Fitting a helical minibinder to a deazaflavin-dependent oxidoreductase

A surface that mixes oily side chains with arginines poses a chemical problem: a binder must cover the nonpolar parts without stranding charged or polar groups away from water. The target here, an actinomycete deazaflavin-dependent oxidoreductase of the nitroreductase family, offered such a surface to an 85-residue minibinder. All structures and binding outcomes below came from prediction, and none was measured experimentally.

Target sequence: MTDPRTMNTQMAARILGSPADPVPEAGYALRVVRTRGRRSGEPRDTPIGVTRLHDRHYLVSPDTGRDWVRNLAAAPECTVLAGGESRPCTAVPAAGEEAASVVSTYLNAVTVPWALRAFPVAPDAPVEEIAAHLGSIAVFRLEDRS

Starting binder: HEDEDEDDDENEALQELYAEYQAARRDYQRGKRAGDAGARRRFRAALRRLIDLLIAAGAKNRDPDLFAQFEILVSFLIEELARVQ

Backbone model:
Amino acid sequence: MTDPRTMNTQMAARILGSPADPVPEAGYALRVVRTRGRRSGEPRDTPIGVTRLHDRHYLVSPDTGRDWVRNLAAAPECTVLAGGESRPCTAVPAAGEEAASVVSTYLNAVTVPWALRAFPVAPDAPVEEIAAHLGSIAVFRLEDRS
Amino acid sequence: HEDEDEDDDENEALQELYAEYQAARRDYQRGKRAGDAGARRRFRAALRRLIDLLIAAGAKNRDPDLFAQFEILVSFLIEELARVQ
């Protein structure tokens, strides 16, 4: 009975139907991110955690092979949705110390120990160590479009 | 094919836990409509139990393709728990 796309779709609907507080500074909150499917060209809505650091918003994945990561790499225009609000964005790859600092922030904001095992670094790793692993980690800065 | 191009390694346990959440939410809404003073407390307890089950299941998970799903569902339930005041 349960369809995996149905679970993600149902979570997305719940997120869209709930009031959304601002993402906390140095913190994390779920949003729906609408990307363009790289094969189909159709919109894809995915619940994704948005990390905030120094008043900028970011998406983080320990795996560059995730569908939404690959979609954004192919077409960086996306829309961040929550609580009836819609923010057109461009997802710009982040690198260097910026990306490493965002990964550190994300790892310290995530409350579940096993989610940390998906990353090749510990939450308390220095920025230099994290930077050495950015080849396998995706970080996008969300820039407002318009 | 319809949904095999994206998350084709979905875990049945995750789907069952999400269905348990939905059932618990329906029970909460029914109790709230009926003026049941304990409905909020019972729903919060159900959410905490599901979060604990997900943390335990994720700890045993060895499939890296499922880490994102465990993280998102746990984060979702934590946010639900915060919303039930």
């Amino acid at each position: 009975m349960t369809d995996p796309r149905t679970m993600n779709t149902q979570m997305a609907a719940r997120i869209l139907g709930s009031p959304a507080d601002p993402v906390p500074e140095a913190g994390y909150a779920l949003r729906v991110v609408r990307t363009r499917g790289r094969r189909s060209g159709e919109p894809r809505d995915t619940p994704i955690g948005v990390t905030r650091l120094h008043d900028r918003h970011y998406l983080v994945s320990p795996d560059t092979g995730r569908d939404w990561v690959r979609n954004l790499a192919a077409a960086p225009e996306c829309t961040v949705l929550a609580g009836g609000e819609s923010r057109p964005c461009t997802a710009v790859p982040a690198a260097g110390e910026e990306a490493a600092s965002v990964v550190s922030t994300y790892l310290n904001a995530v409350t579940v120990p096993w989610a940390l095992r998906a990353f090749p670094v510990a939450p308390d790793a220095p920025v230099e160590e994290i930077a050495a692993h950015l080849g396998s980690i995706a970080v996008f800065r969300l820039e407002d479009r318009s | 094919h319809e949904d095999e191009d994206e998350d084709d390694d979905e875990n049945e346990a995750l789907q069952e836990l999400y269905a348990e959440y939905q059932a618990a939410r329906r029970d909460y809404q029914r109790g709230k409509r009926a003026g049941d003073a304990g409905a909020r407390r019972r729903f919060r307890a159900a959410l905490r139990r599901l979060i604990d089950l997900l943390i335990a299941a994720g700890a045993k998970n060895r499939d890296p393709d499922l880490f994102a799903q465990f993280e998102i569902l746990v984060s979702f339930l934590i946010e639900e728990l915060a919303r039930v005041q």

The binder presented three helices to the target. Each design was compared with the parent sequence, meaning the best binder up to that point, and swaps always refer to binder positions.

The first design combined Q15D, Y18K, A59E and E71R. Binder Gln15 had grazed target Met7, Tyr18 had lain against target Met7, Gln10 and Met11, Ala59 had made a backbone hydrogen bond to target Arg117, and Glu71 had hydrogen-bonded to target Tyr28 and Tyr106. The calculation strongly disfavored the design and found no reliable pose. Placing charges at formerly nonpolar contacts may have been costly, although no single swap could be blamed.

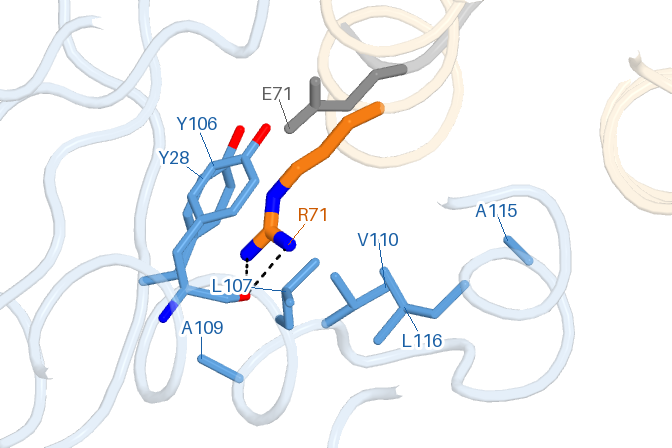
E71R near target Tyr28, Tyr106 and Val110, with the old side chain gray, the new one orange and target residues blue. Each close-up shows one of several predicted models, with close polar atoms joined by dashes; only those that persist from model to model count as bonds in the text.

Y18A and A68D came next, changing the ring beside target Met7, Gln10 and Met11 and the alanine against target Arg66. This was a much poorer predicted binder. Binder Asp68 formed a salt bridge with that arginine, but Ala18 reached only the target's Met7. Losing the broad aromatic cover was the likelier cause.

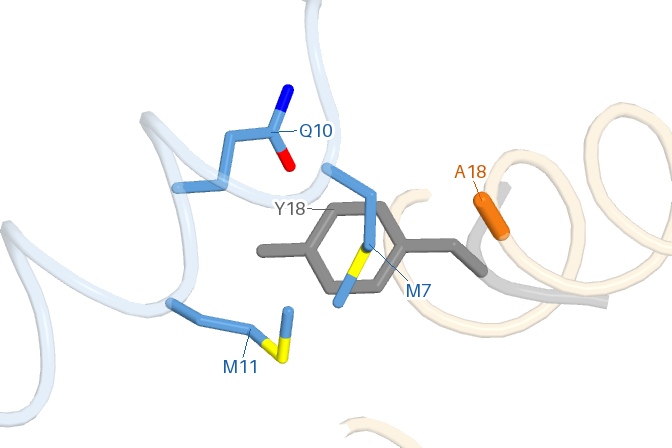
Y18A beside target Met7, Gln10 and Met11.

D7S and L54I altered residues that only brushed target Asn8 and Trp114, respectively. The pair was predicted to be tolerated, with no real gain. Binder Ser7 grazed target Asp67 and Ile54 stayed at the edge of target Trp114, suggesting that neither position contributed much. The starting binder remained the parent sequence.

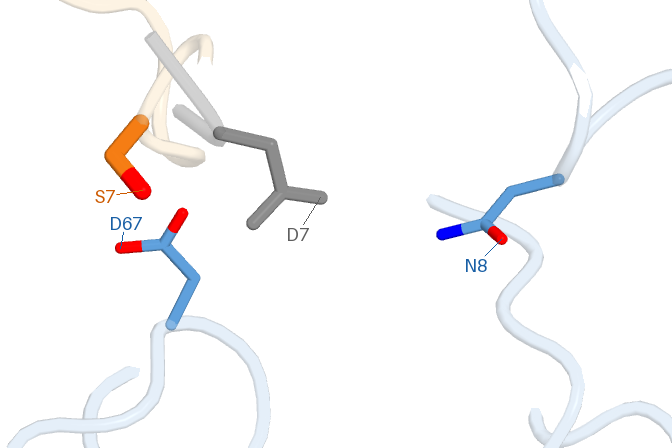
D7S with target Asn8 and Asp67.

Another design joined D7E to I72L, E79I and E80K in helix 3. Binder Asp7 had been peripheral, whereas Ile72 had rested on target Met11 and Pro47, Glu79 had hydrogen-bonded to the backbone of target Leu30, and Glu80 had paired with target Arg14. The combination was predicted to be very damaging, and no dependable complex emerged. Removing a hydrogen bond acceptor and putting lysine beside an arginine were both plausible liabilities.

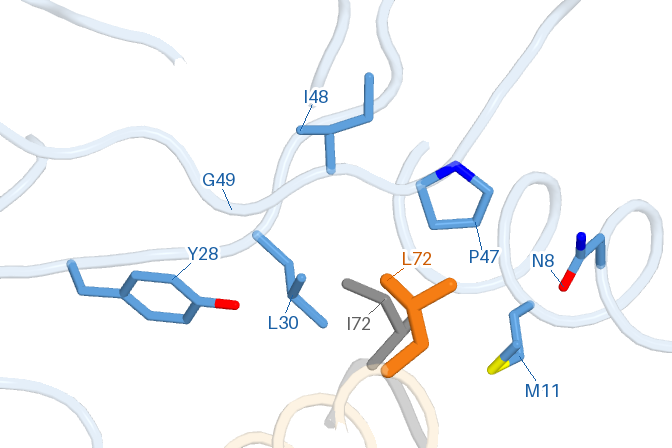
I72L, overlaid on the earlier pose, near target Met11, Leu30 and Pro47.

Q22E, A68D, Q69A and L73M were then made together. Binder Gln22 had hydrogen-bonded to target Gln10, Ala68 had touched target Arg66, Gln69 had lacked a steady partner, and Leu73 had scarcely reached target Met11. The calculation favored this design, which became the parent sequence. Binder Glu22 and Asp68 formed salt bridges with target Arg14 and Arg66, while Ala69 and Met73 settled against target Met7 and Met11. Charge pairing and fuller coverage of the methionines could each have helped. The presence of Asp68 here also pointed to Y18A as the earlier liability.

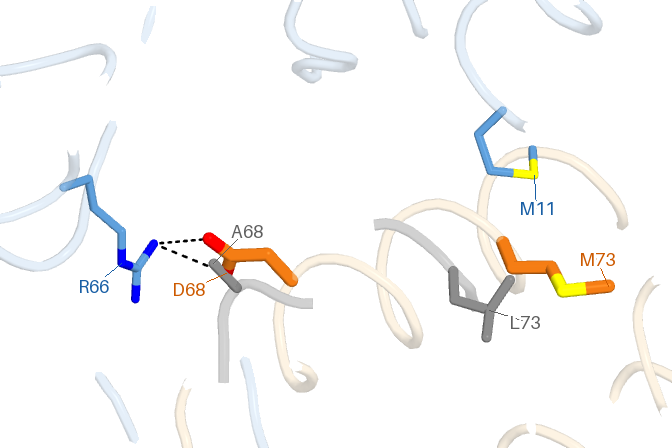
A68D and L73M with target Arg66 and Met11.

F70L and E71F changed neighbors in helix 3. Binder Phe70 had leaned on target Trp114, and Glu71 now lay against target Val112 and Ala115 while hydrogen-bonding to Tyr106. The result was a better predicted binder, and both swaps were carried into the new parent sequence. Binder Leu70 kept the tryptophan contact, and Phe71 nestled among target Tyr28, Val110, Val112, Trp114 and Ala115. This largely nonpolar pocket probably suited a phenyl ring better than a carboxylate, which is costly to strip of water, though the swaps were not tested separately.

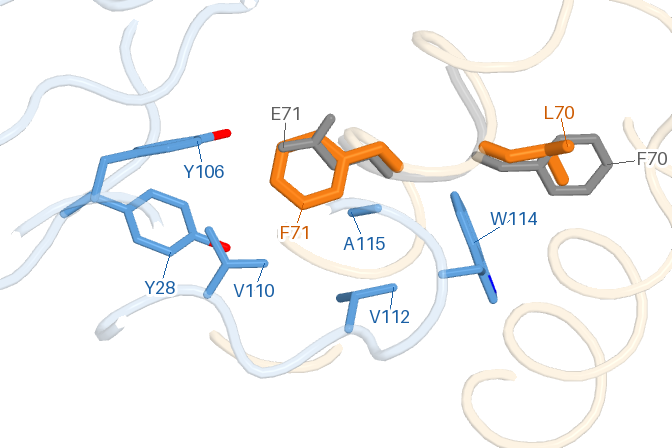
E71F and F70L among target Tyr28, Val110, Val112, Trp114 and Ala115.

The next swaps were N11D, F71L, S75K and F76N. Besides the pocket residue Phe71, they replaced binder Asn11, hydrogen-bonded to the backbone of target Thr2; Ser75, hydrogen-bonded to target Tyr28; and Phe76, which covered target Met11, Arg14, Ile15 and Leu30. The design was heavily disfavored by the calculation and could not be placed with confidence. Removing both rings while inserting a long lysine may have disrupted the fit of helix 3.

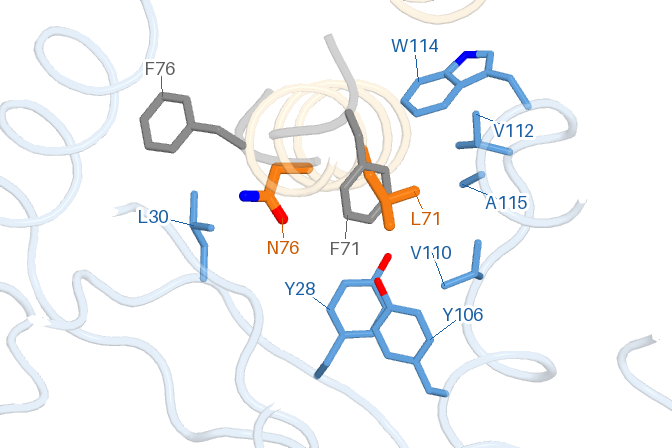
F71L and F76N with target Tyr28, Leu30, Val112 and Trp114.

E22Q, D68E, A69V and R83V altered the binder's salt bridges to target Arg14, Arg66 and Asp21, along with the alanine on target Met7. Predicted binding became much poorer. Binder Glu68 kept its bridge and added a hydrogen bond to target Trp68, and Val69 still touched the methionine, but Gln22 and Val83 had no steady partners. Lost pairing with target Asp21 or extra bulk at binder position 69 might have mattered, but the causes could not be separated.

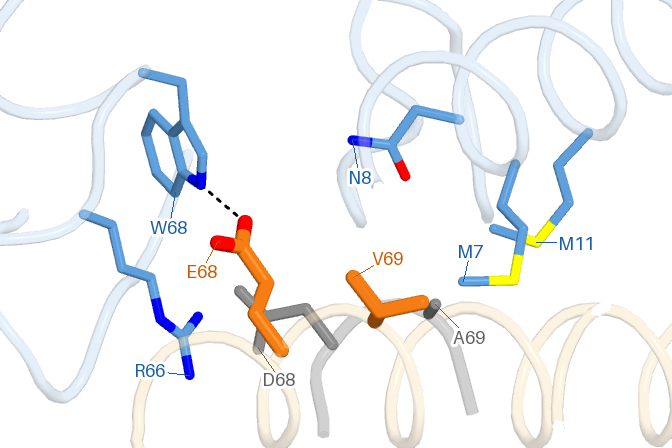
D68E and A69V near target Met7, Arg66 and Trp68.

E22A and D65S removed two binder acids, one paired with target Arg14 and the other resting on target Pro4. The calculation was essentially indifferent, and the parent sequence was kept. Binder Ala22 only skimmed the arginine, and Ser65 had no lasting contact. The salt bridge from position 22 therefore seemed dispensable, perhaps because water competes well for exposed charges.

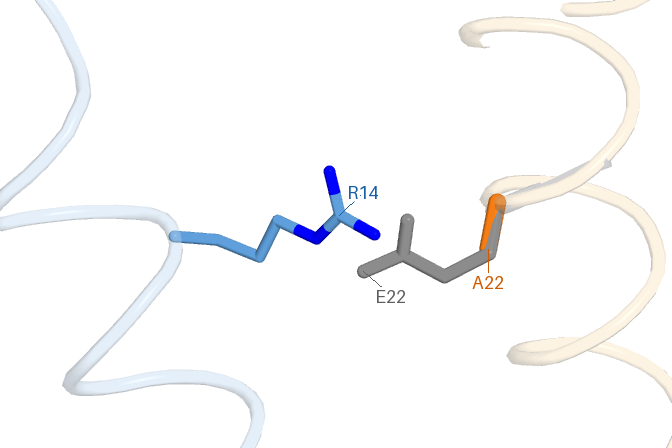
E22A beside target Arg14.

G58I and F71Y enlarged the glycine whose backbone hydrogen-bonded to target Arg117 and added a hydroxyl to the pocket ring. Together they were predicted to be severely damaging, leaving no trustworthy pose. Isoleucine may have obstructed a close backbone approach, or the hydroxyl may have lacked room in the pocket.

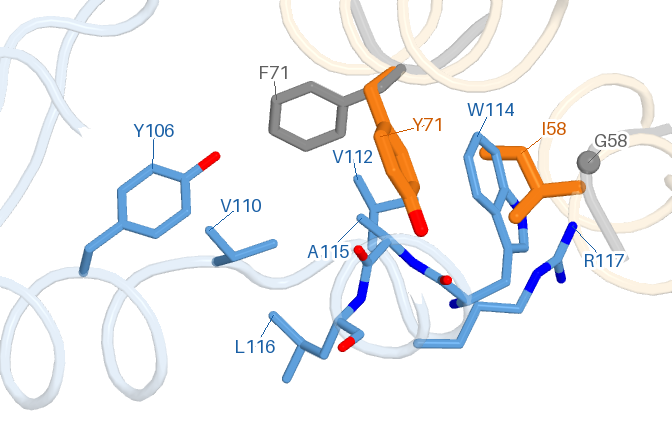
F71Y and G58I, overlaid on the earlier pose, near target Tyr106, Val112, Trp114 and Arg117.

R25F and G58W replaced that same glycine and a binder arginine lying near the like charge of target Arg14. The calculation disfavored this design by a wide margin and gave no credible binding arrangement. Since the pocket ring was unchanged this time, suspicion grew that position 58 had no space for bulk, although R25F could have contributed.

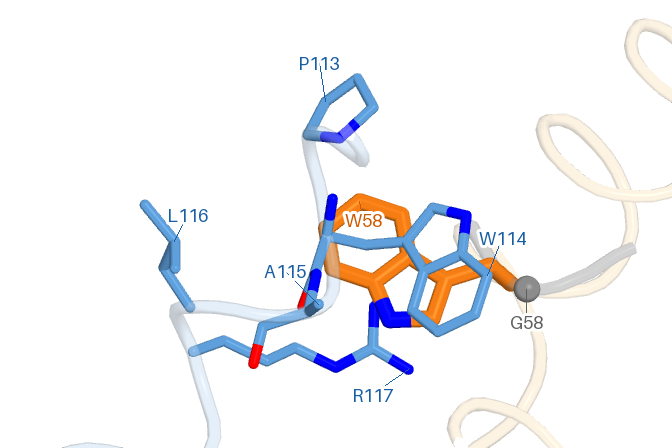
G58W, overlaid on the earlier pose, beside target Pro113, Trp114 and Arg117.

L14F, F71W, V74A and F76L resized nonpolar side chains. Binder Leu14 had touched target Met7, Phe71 had filled the pocket, Val74 had met target Val112, and Phe76 had covered the patch around target Ile15. A far poorer predicted binder resulted. Binder Leu76 retained its partners, but Phe14 shifted to target Met1 and Ala74 hardly reached the valine. Binder Trp71 gained target Tyr106 while losing Tyr28 and Val110, hinting that the larger ring sat differently. Binder Tyr18 also left target Met7 and Arg14, so the harm may have been spread across both helices.

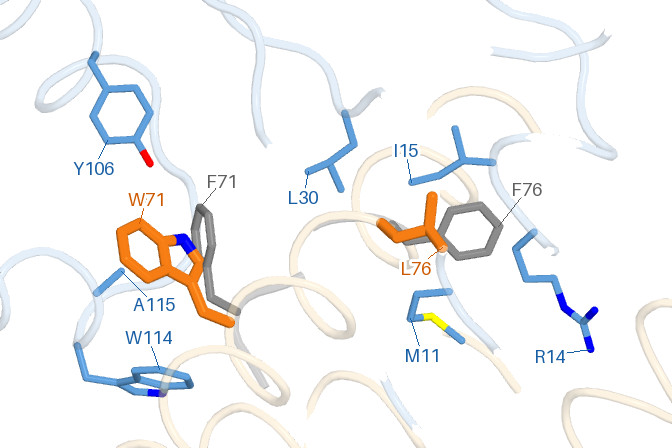
F71W and F76L with target Met11, Ile15, Leu30, Tyr106 and Trp114.

L54I was revisited alongside E79I. Binder Leu54 had grazed target Trp114, and Glu79 had both touched target Leu30 and hydrogen-bonded to its backbone. The design was disfavored by the calculation. Binder Ile54 remained marginal, while Ile79 kept only the nonpolar contact. Because L54I had been tolerated earlier, the missing hydrogen bond was the likelier explanation: a hydrocarbon side chain cannot satisfy a backbone amide.

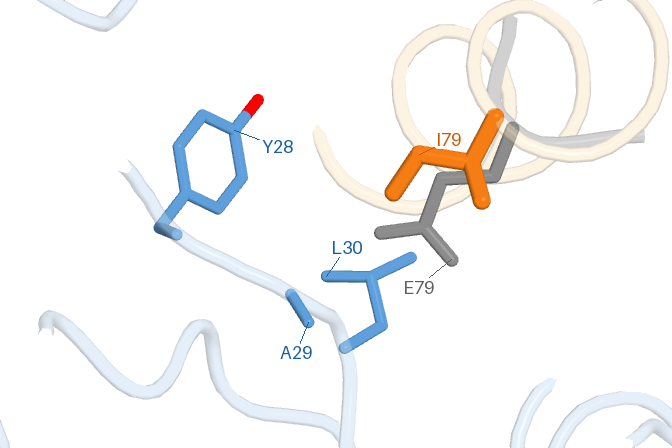
E79I beside target Tyr28, Ala29 and Leu30.

E22Q, I55E, I72Q and M73Q were examined together. Binder Glu22 had paired with target Arg14, the Ile55 backbone had bonded to target Trp114, Ile72 had covered target Met11, Leu30 and Pro47, and Met73 had shared that methionine. The predicted damage was large. Binder Glu55 kept the backbone bond and Gln73 gained one to target Met7, but Gln22 lost its partner and Gln72 let go of target Met11. Binder Leu14 and Tyr18 also lost target Met7. Polar amides probably made poor cover for this oily surface.

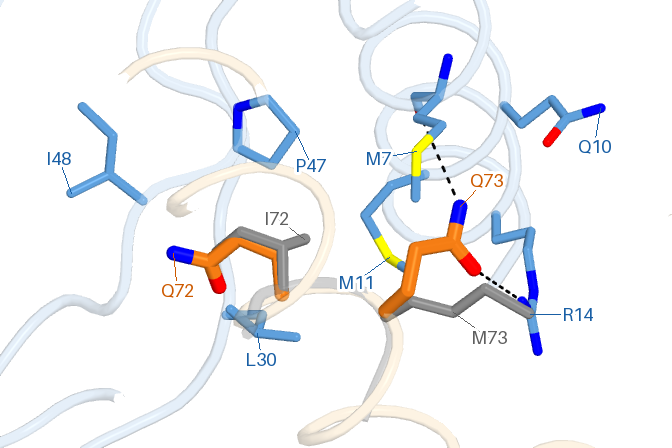
I72Q and M73Q near target Met7, Met11, Leu30 and Pro47.

D68V and F76I replaced the acid paired with target Arg66 and the ring over target Met11, Arg14, Ile15 and Leu30. These swaps were predicted to be tolerated, without displacing the parent sequence. Binder Val68 had little contact with its arginine, while Ile76 kept the nonpolar partners and lost target Arg14. Another salt bridge thus appeared optional, and position 76 did not seem to require a ring.

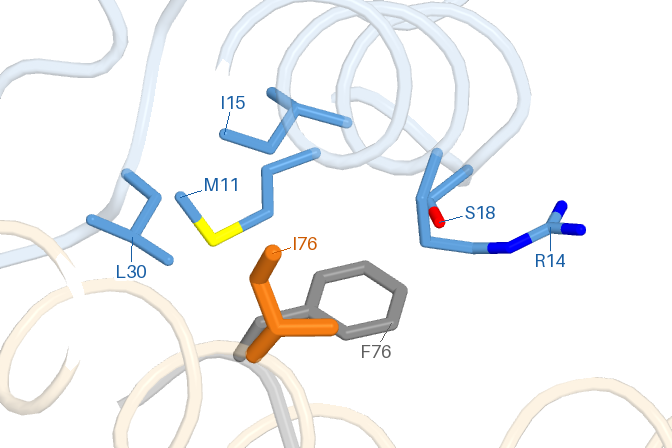
F76I with target Met11, Arg14, Ile15 and Leu30.

N11H, L14F, E22R and I78V changed binder residues that had met target Thr2, Met7, Arg14 and, faintly, Thr111 and Val112, respectively. This made a poorer predicted binder. Binder His11 lost the hydrogen bond, Phe14 again turned to target Met1, Arg22 found no steady partner, and Val78 stayed peripheral. Binder Tyr18 came away from target Met7, Gln10 and Met11, suggesting that the bulkier residues had unseated helix 1.

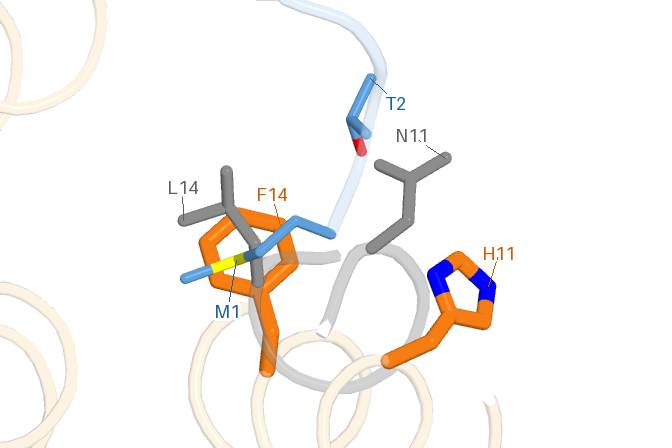
N11H and L14F beside target Met1 and Thr2, with the old binder overlaid on the new pose.

A59L, N61T, F67L and I72F formed another design. Binder Ala59 and Asn61 had been on the fringe of target Arg117, Phe67 had spread over target Trp114, Ala115, Arg117 and Ala118, and Ile72 had lain on target Met11, Leu30 and Pro47. The calculation disfavored the combination. Binder Leu59 reached target Pro113 and Thr61 remained marginal, but Leu67 held only target Trp114, and Phe72 traded target Met11 for Ile48. Binder Ile55 and Gly58 also lost their backbone bonds. Reduced coverage and a shifted helix 2 may have outweighed the new contacts.

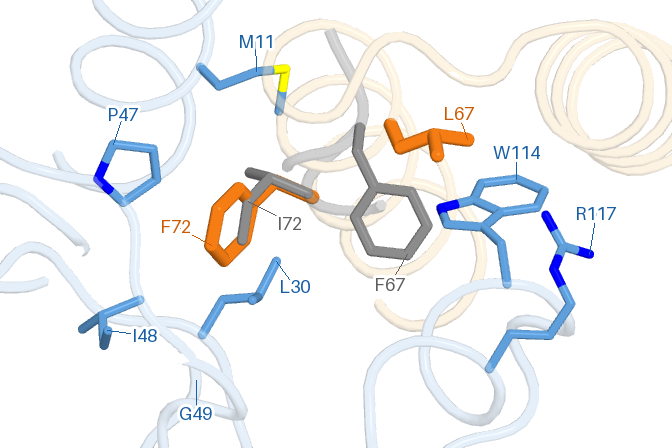
I72F and F67L near target Met11, Pro47, Ile48, Trp114 and Arg117.

V74M and E79L replaced the valine against target Val112 and the glutamate bonded to the backbone of target Leu30. The pair was predicted to be damaging. Binder Met74 extended to target Trp114, while Leu79 touched target Leu30 without a hydrogen bond. As with isoleucine at position 79, the loss of the acceptor was a likely cause, though V74M was never tested alone.

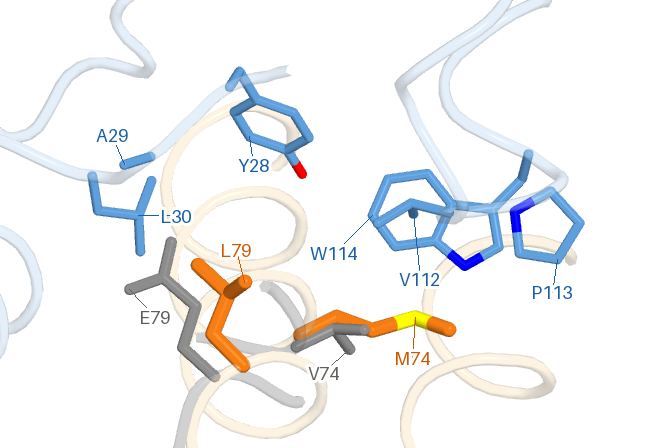
V74M and E79L with target Leu30, Val112 and Trp114.

The best design overall carried Q22E, A68D, Q69A, F70L, E71F and L73M. It was a far better predicted binder than the starting sequence, and its interface was modelled with confidence.

Final binder: HEDEDEDDDENEALQELYAEYEAARRDYQRGKRAGDAGARRRFRAALRRLIDLLIAAGAKNRDPDLFDALFIMVSFLIEELARVQ

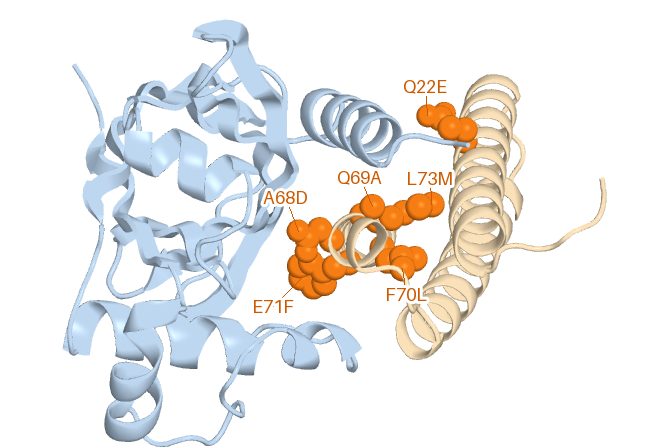
The final complex, with the target pale blue, the binder pale orange and side chains that differ from the start as orange spheres.

The predictions favored a nonpolar face on helix 3, supported by helix 1, although grouped swaps left each position's share uncertain. Binder Phe71 suited the pocket around target Val112 and Trp114, with Phe67, Leu70 and Val74 alongside. The patch formed by target Met7, Met11, Ile15 and Leu30 was best covered by binder Leu14, Tyr18, Ala69, Ile72, Met73 and either phenylalanine or isoleucine at 76. The favored designs also kept Glu79 as an acceptor for the backbone of target Leu30, a small polar Ser75 by target Tyr28, and Gly58 close to target Arg117. Salt bridges from binder positions 22 and 68 appeared optional. The predictions argued against bulk at 14 or 58, removal of the ring at 18, polar residues at 72, 73 or 76, nonpolar residues at 79, and exchanging Phe71 for leucine, tyrosine or tryptophan.